Scientist: This nanobody is modelled over a patch of helices, loops and a strand on a bacterial protein, ribosomal RNA large subunit methyltransferase H.

The target: MKIIIISVGKNMPAWVSQGYAEYANRMPSDYQIQLIEITPEKRGKNADIQKIIAIEESKITAQTPHDGYCIALDRTGKTLCTKTLAKHLQTWHDNQQSICFVIGGPEGLSDSFLKKSDAIWSLSEMTLPHPLVRIFLAEQIYRAWSIIINHPYHR

The starting binder: QVQLVESGGGLVQPGGSLRLSCVASGFTSSSSKTNWFRQAPGKEREFVAGVGPDEGDTYYADSVKGRFTVSRDDAKNTVYLQMNSLKPEDTGVYYCKRMDEEIGLPLWGQGTQVTVSS

A model of the two together, with the target as the first chain:
């Protein structure tokens, strides 16, 4: 199966890239995570934020698999439970379902993008800074996989 | 067995109208959202319109806003797409997609062809 993470944010600080890779690189070949980074639009002093978000979301849509299950990550989404993620991950693997997680820019995703997504999930009731979201997601996917195979990591 | 079946497609002239139906069978829950997608030849599948679990929770792509209306009839387990003022750019295969929340998998219909040409 394919697990794709599409995230607005490119040329991230080394600690972000290393943190993400720490968990993404632990995934087995049949659960391999692909990260697609979307170059952010420039946010000048007089920037039209709605237009910037729309441009970034057009780029996200262009990278989204047409037969995939699209999960938008947003604070307004259904709270993610690691055990629930493990159940879904098993089901997706058994059905060869392509999965696409979407992380917006610092301002988040537009309401129209969220409504057209297949699901809207929240990683935490606590507010997460934008660079941590990809790290947290990669760690949670790895932890969910460790639950599926009863690996000591999840304990 | 869970199925989605689209119908109502056809050939229509520009400015014409069509009403598509998406009939769901085998579902035990009515609390899913239903989205319409379309795919033109040689292009990627794109979102058109959707309706959420609550009545009146509708949303549209900018390219169809004001021309298309999505509605639901829960007694018939059917979602409709009313397409008015059709343009050649609306040509494609129209699919309905529904999420089964219990199993976390999308369900797709097989599609219905819409052709807008003179």
């Amino acid at each position: 199966m394919k697990i794709i993470i599409i995230s607005v944010g490119k040329n991230m600080p080394a600690w972000v890239s290393q943190g993400y890779a720490e968990y993404a690189n632990r995934m087995p070949s049949d659960y391999q995570i692909q990260l697609i980074e979307i170059t952010p639009e420039k946010r000048g002093k007089n920037a039209d934020i709605q237009k910037i978000i729309a441009i970034e979301e057009s780029k996200i849509t262009a990278q989204t698999p047409h037969d995939g299950y699209c999960i938008a990550l947003d604070r307004t989404g259904k709270t993610l439970c690691t055990k629930t993620l493990a159940k879904h991950l098993q089901t997706w693997h058994d059905n060869q379902q392509s999965i696409c997680f979407v992380i917006g820019g610092p301002e988040g995703l537009s309401d129209s993008f969220l409504k057209k997504s297949d699901a809207i999930w929240s990683l935490s009731e606590m507010t997460l800074p934008h660079p941590l979201v990809r790290i947290f997601l990669a760690e949670q996917i790895y932890r969910a996989w460790s639950i599926i195979i009863n690996h000591p990591y999840h304990r | 067995q869970v199925q989605l079946v689209e119908s109502g497609g056809g050939l229509v002239q520009p400015g014409g109208s069509l009403r598509l139906s998406c009939v769901a069978s085998g579902f035990t829950s009515s609390s899913s959202k239903t989205n319409w997608f379309r795919q033109a030849p040689g292009k990627e599948r794109e979102f058109v319109a959707g309706v959420g679990p609550d009545e009146g929770d509708t949303y549209y792509a900018d390219s169809v806003k004001g021309r298309f209306t999505v509605s639901r009839d829960d007694a018939k387990n059917t979602v409709y797409l009313q397409m008015n003022s059709l343009k050649p750019e609306d040509t494609g295969v129209y699919y309905c997609k529904r999420m089964d929340e219990e199993i976390g998998l999308p369900l797709w219909g097989q599609g219905t062809q819409v052709t807008v040409s003179s």

Colleague: Numbering runs sequentially along each chain, without an antibody scheme. Every structure and effect here is computed, with no lab measurement behind it.

Scientist: The first mutant has isoleucine in place of Lys33, threonine in place of Glu55 and proline in place of Gly104. Lys33 hydrogen-bonds to the backbone of target Lys115 and Ser117, Gly104's backbone bonds to target Trp92, and Glu55 has no steady partner. Should this combination be avoided?

Colleague: Yes, predicted binding drops sharply, and no reliable pose emerges. Isoleucine cannot make lysine's bonds and proline constrains the backbone, but their effects can't be separated.

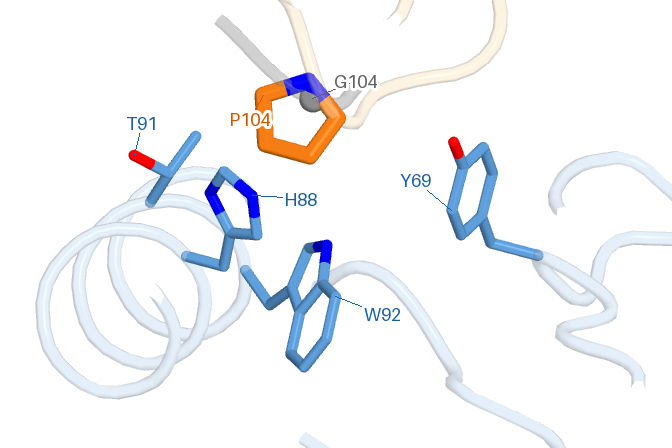
Proline in place of Gly104 near target His88 and Trp92, with old side chains gray, new ones orange and target residues blue. Throughout, dashed lines are the polar contacts of just the one model drawn; a bond that most other predictions lack is treated as absent in the text.

Scientist: How does alanine in place of Leu105 rank? That CDR3 leucine rests against target Thr91, Asn95 and Gln97.

Colleague: Far below the starting design in the predictions, with no dependable placement. A methyl group probably cannot fill leucine's space.

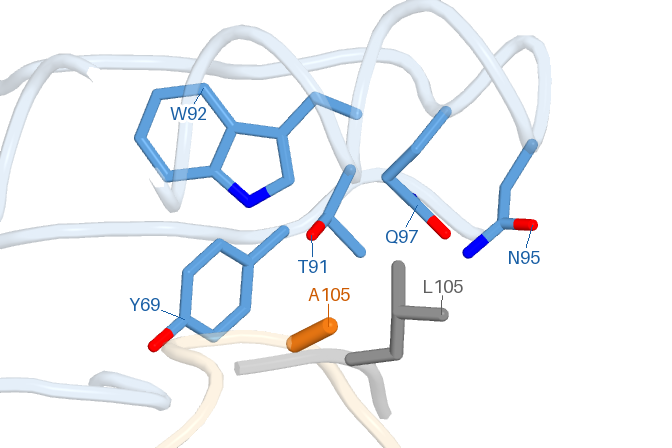
Alanine in place of Leu105, near target Thr91, Asn95 and Gln97.

Scientist: Pro106 lies against target Tyr69 and Gln97. Is valine in place of it predicted to bind more strongly?

Colleague: Yes, and this becomes the baseline. Valine keeps the Tyr69 contact and makes a backbone hydrogen bond to Gln97, plausibly using the amide hydrogen that proline lacks. Binder Asn35 also gains a bond to target Asp118.

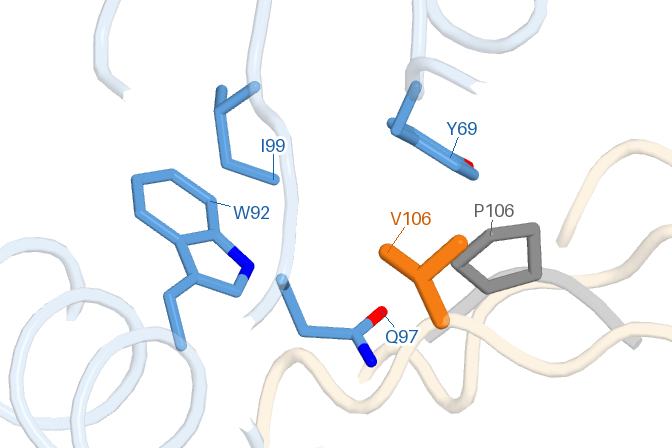
Valine in place of Pro106, near target Tyr69 and Gln97.

Scientist: What follows from alanine in place of Gly104, whose backbone bonds to target Trp92?

Colleague: Decline, as predicted. The bond survives and alanine touches target Tyr69, His88 and Trp92, but binder Asn35 and Lys97 lose contacts. The methyl may nudge the loop aside.

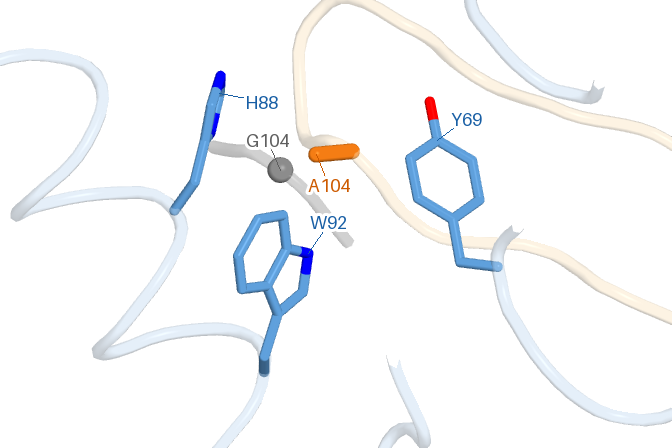
Alanine in place of Gly104, near target Tyr69, His88 and Trp92.

Scientist: Should glutamate in place of Lys33, the CDR1 partner of target Lys115 and Ser117, be avoided?

Colleague: Yes, expected binding collapses and the pose becomes uncertain. Glutamate cannot donate hydrogen bonds to backbone carbonyls, and target Asp118 may repel it.

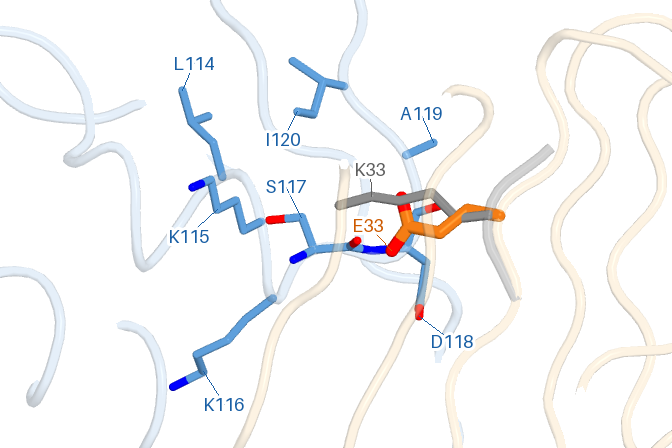
Glutamate in place of Lys33, overlaid on the baseline pose near target Lys115, Ser117 and Asp118.

Scientist: Where does aspartate in place of Asn35 rank? The asparagine hydrogen-bonds to target Asp118.

Colleague: Far below the baseline, as modelled. Two negative charges now sit close together and probably repel. Binder Glu101 also loses its salt bridge with target Lys78.

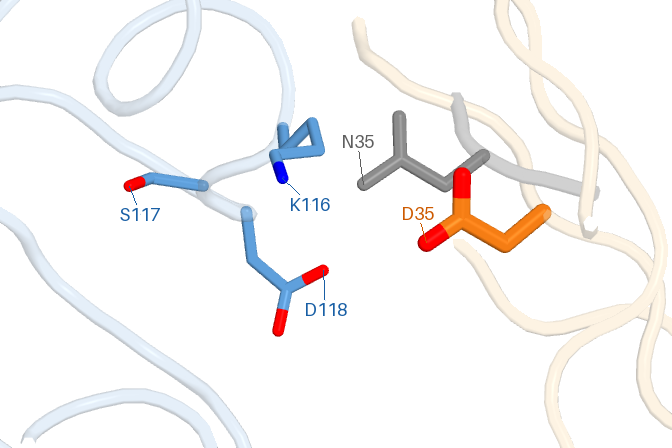
Aspartate in place of Asn35, near target Asp118.

Scientist: Take glutamate in place of Asp57, lysine in place of Arg98 and leucine in place of Ile103. Asp57 grazes target Lys115, Arg98 grazes target Tyr69, and Ile103's backbone bonds to target Thr91. Is predicted binding stronger?

Colleague: No, it appears weaker. Glu57 and Lys98 find no lasting partner, and Leu103 only brushes the helix, without the Thr91 bond. Any of these could contribute.

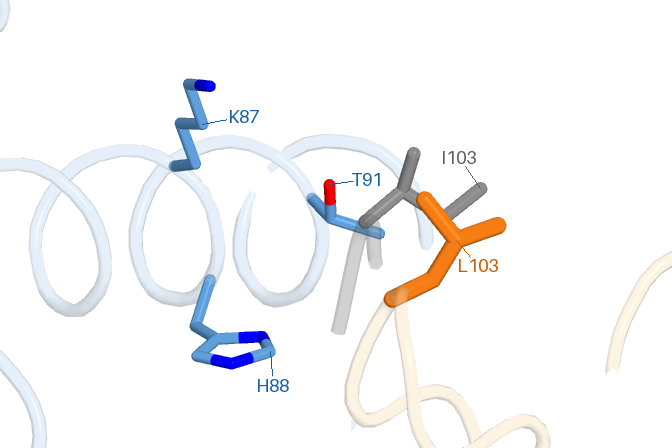
Leucine in place of Ile103, near target His88 and Thr91.

Scientist: Next come threonine in place of Lys33, valine in place of Lys97 and asparagine in place of Glu101. Lys33 holds the target's backbone, Lys97 contacts target Gly68 and Tyr69 and pairs with Asp118, and Glu101 pairs with target Lys78. Your prediction?

Colleague: Decline, and a steep one, without a trustworthy pose. Three charged partners vanish together, so none can be singled out.

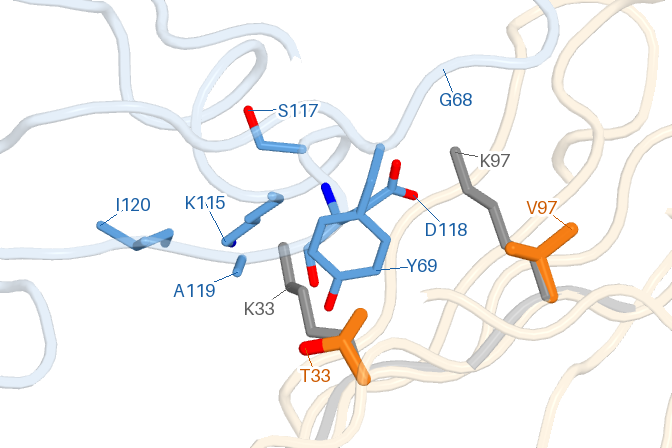
Threonine in place of Lys33 and valine in place of Lys97, overlaid on the baseline pose near target Tyr69, Ser117 and Asp118.

Scientist: Consider tyrosine in place of Met99, histidine in place of Ile103 and serine in place of Gly104. The originals contact target Tyr69, Thr91 and Trp92, respectively. Should this mutant be avoided?

Colleague: Yes, modelled binding drops. Tyr99 hydrogen-bonds to target His88 and Trp92, and Ser104 to His88, but positions 103 and 104 lose their backbone bonds. The new bonds apparently don't compensate.

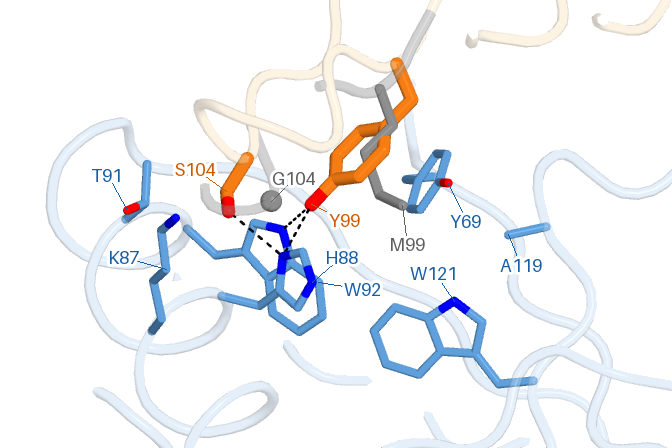
Tyrosine in place of Met99 and serine in place of Gly104, near target Tyr69, His88 and Trp92.

Scientist: How does methionine in place of Ile103 rank, given the isoleucine's backbone bond to target Thr91?

Colleague: Below the baseline in predicted binding. Methionine only skims Thr91, and the bond disappears. Isoleucine branches at its beta carbon, which may help hold the loop's shape.

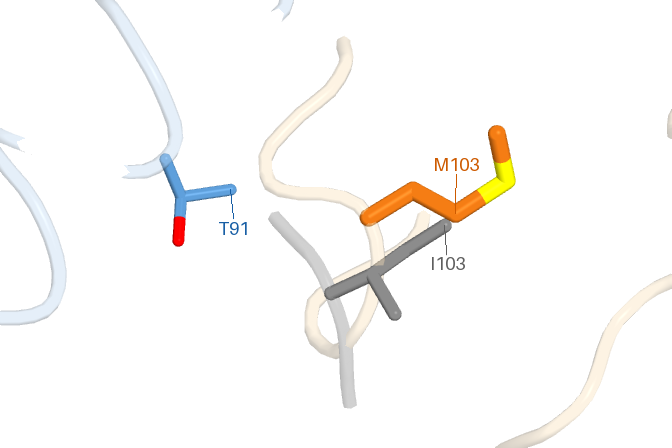
Methionine in place of Ile103 near target Thr91, with the old binder overlaid on the new pose.

Scientist: Now alanine in place of Thr58, histidine in place of Tyr59 and valine in place of Ile103. Thr58 has no steady contact, Tyr59 in CDR2 leans on target Ser112, Lys115 and Lys116, and Ile103 bonds to target Thr91. Is stronger binding expected?

Colleague: No, weaker. Valine keeps the Thr91 bond, while histidine bonds to Lys115's backbone but touches only that residue. The reduced coverage might matter, though it isn't isolated.

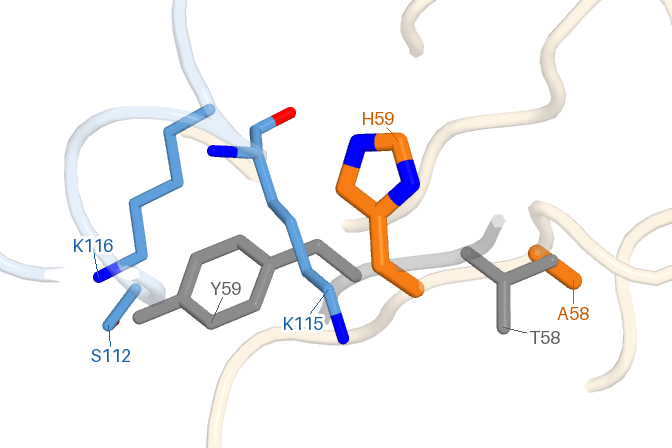
Histidine in place of Tyr59 and alanine in place of Thr58, near target Ser112, Lys115 and Lys116.

Scientist: What is the word for serine in place of Lys33, serine in place of Asn35 and tryptophan in place of Glu102? Lys33 bonds to target Lys115 and Ser117, Asn35 to target Asp118, and Glu102's backbone to target Lys87.

Colleague: Decline, predicted to be severe, with no convincing pose. That fits the other Lys33 replacements, though all three mutations may contribute.

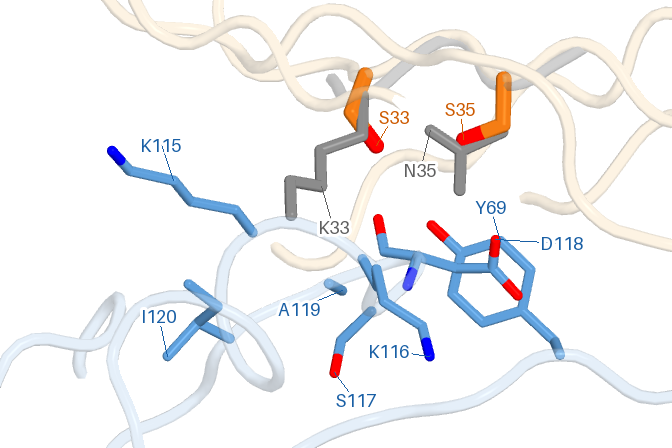
Serines in place of Lys33 and Asn35, overlaid on the baseline pose near target Lys115, Ser117 and Asp118.

Scientist: Should alanine in place of Lys97 be avoided? The lysine meets target Gly68, Tyr69 and Asp118.

Colleague: Yes, computed binding falls steeply. Alanine makes no steady contact, the binder shifts, and its framework Phe47 leaves target Lys116. The salt bridge with Asp118 probably helps anchor the pose.

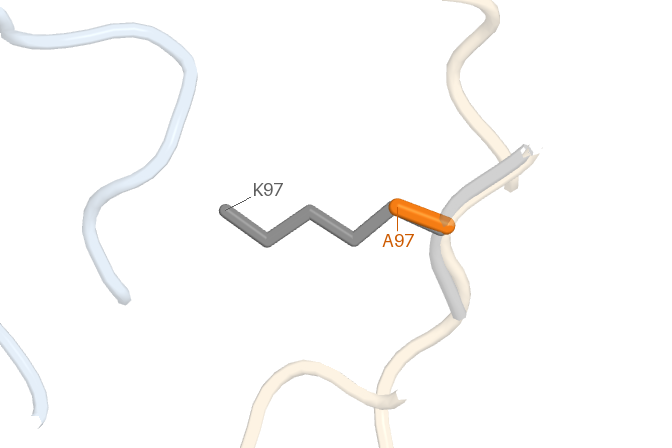
Alanine in place of Lys97, with the old binder overlaid on the new pose and no target residue close enough to draw.

Scientist: Where does threonine in place of Ile103 rank, at the position whose backbone bonds to target Thr91?

Colleague: Above the baseline in the predictions, so it is carried forward. The bond persists, as with the other beta-branched residues here. The contacts are unchanged and don't explain the gain.

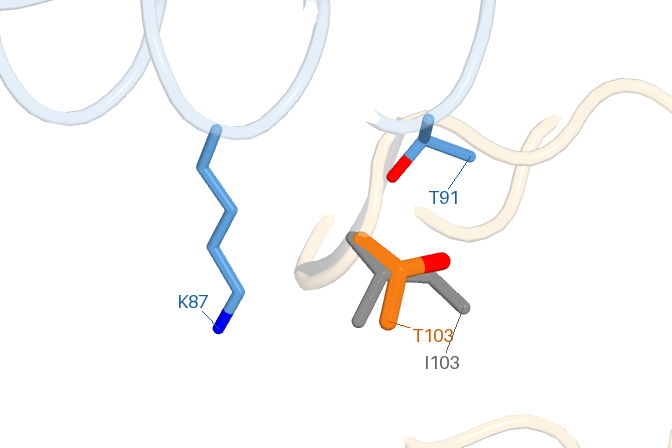
Threonine in place of Ile103, near target Lys87 and Thr91.

Scientist: With Thr103 present, is alanine in place of Gly104, still target Trp92's partner, predicted to bind more strongly?

Colleague: No, again more weakly. Alanine keeps that bond and presses against target His88 and Trp92, while binder Glu101, Glu102 and Leu105 lose contacts. Even a methyl seems to disturb the loop.

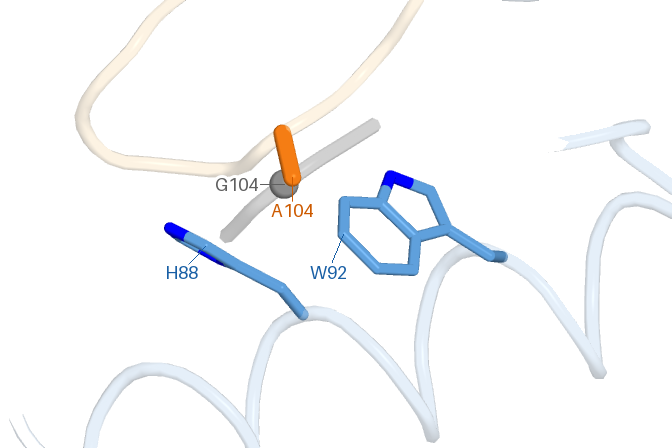
Alanine in place of Gly104, near target His88 and Trp92.

Scientist: Take leucine in place of Ser29, asparagine in place of Gly52 and alanine in place of Met99. Only the methionine has steady contacts, with target Tyr69 and His88. In a word?

Colleague: Improvement, as modelled, and all three are kept. Ala99 sits against target Tyr69 and Asp118, and framework Trp108 gains a bond to target His66's backbone, though Asn35 loses its bond to Asp118. Leu29 and Asn52 make no steady contact. A smaller residue 99 may allow closer seating, but the credit can't be divided.

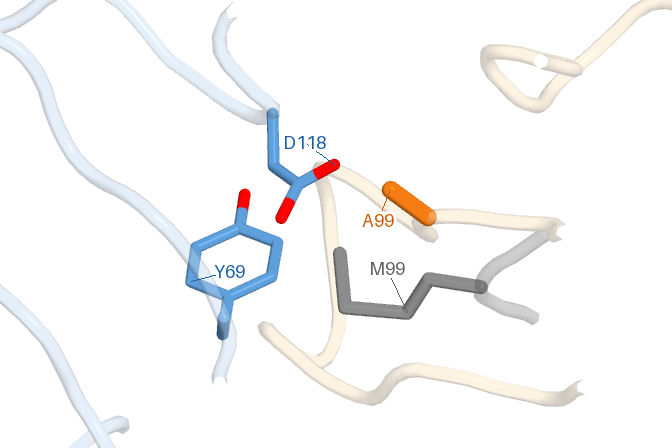
Alanine in place of Met99 near target Tyr69 and Asp118, with the old binder overlaid on the new pose.

Scientist: Which design is best overall?

Colleague: That one, carrying Leu29, Asn52, Ala99, Thr103 and Val106. It is predicted to bind far better than the start, with a confidently modelled interface.

Its sequence: QVQLVESGGGLVQPGGSLRLSCVASGFTLSSSKTNWFRQAPGKEREFVAGVNPDEGDTYYADSVKGRFTVSRDDAKNTVYLQMNSLKPEDTGVYYCKRADEETGLVLWGQGTQVTVSS

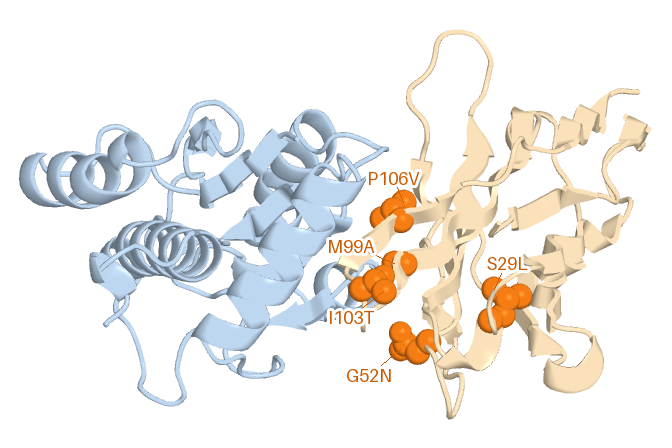
The final complex, with the target pale blue, the binder pale orange and side chains that differ from the start as orange spheres.

Scientist: What does this target want from a binder?

Colleague: The predictions favor lysines at binder positions 33 and 97, one bonding to the backbone of target Lys115 and Ser117, the other pairing with target Asp118. They favor leucine's bulk at 105 against the target helix, valine at 106 with its backbone free to bond to target Gln97, glycine at 104, and beta-branched threonine at 103. Alanine at 99 is accommodated, while binder Phe47, Tyr59, Glu101 and Trp108 add supporting contacts. They disfavor acidic residues at 33 or 35 near target Asp118, trimming Lys97 or Leu105, methionine at 103, and adding a side chain at 104, even when it makes new contacts.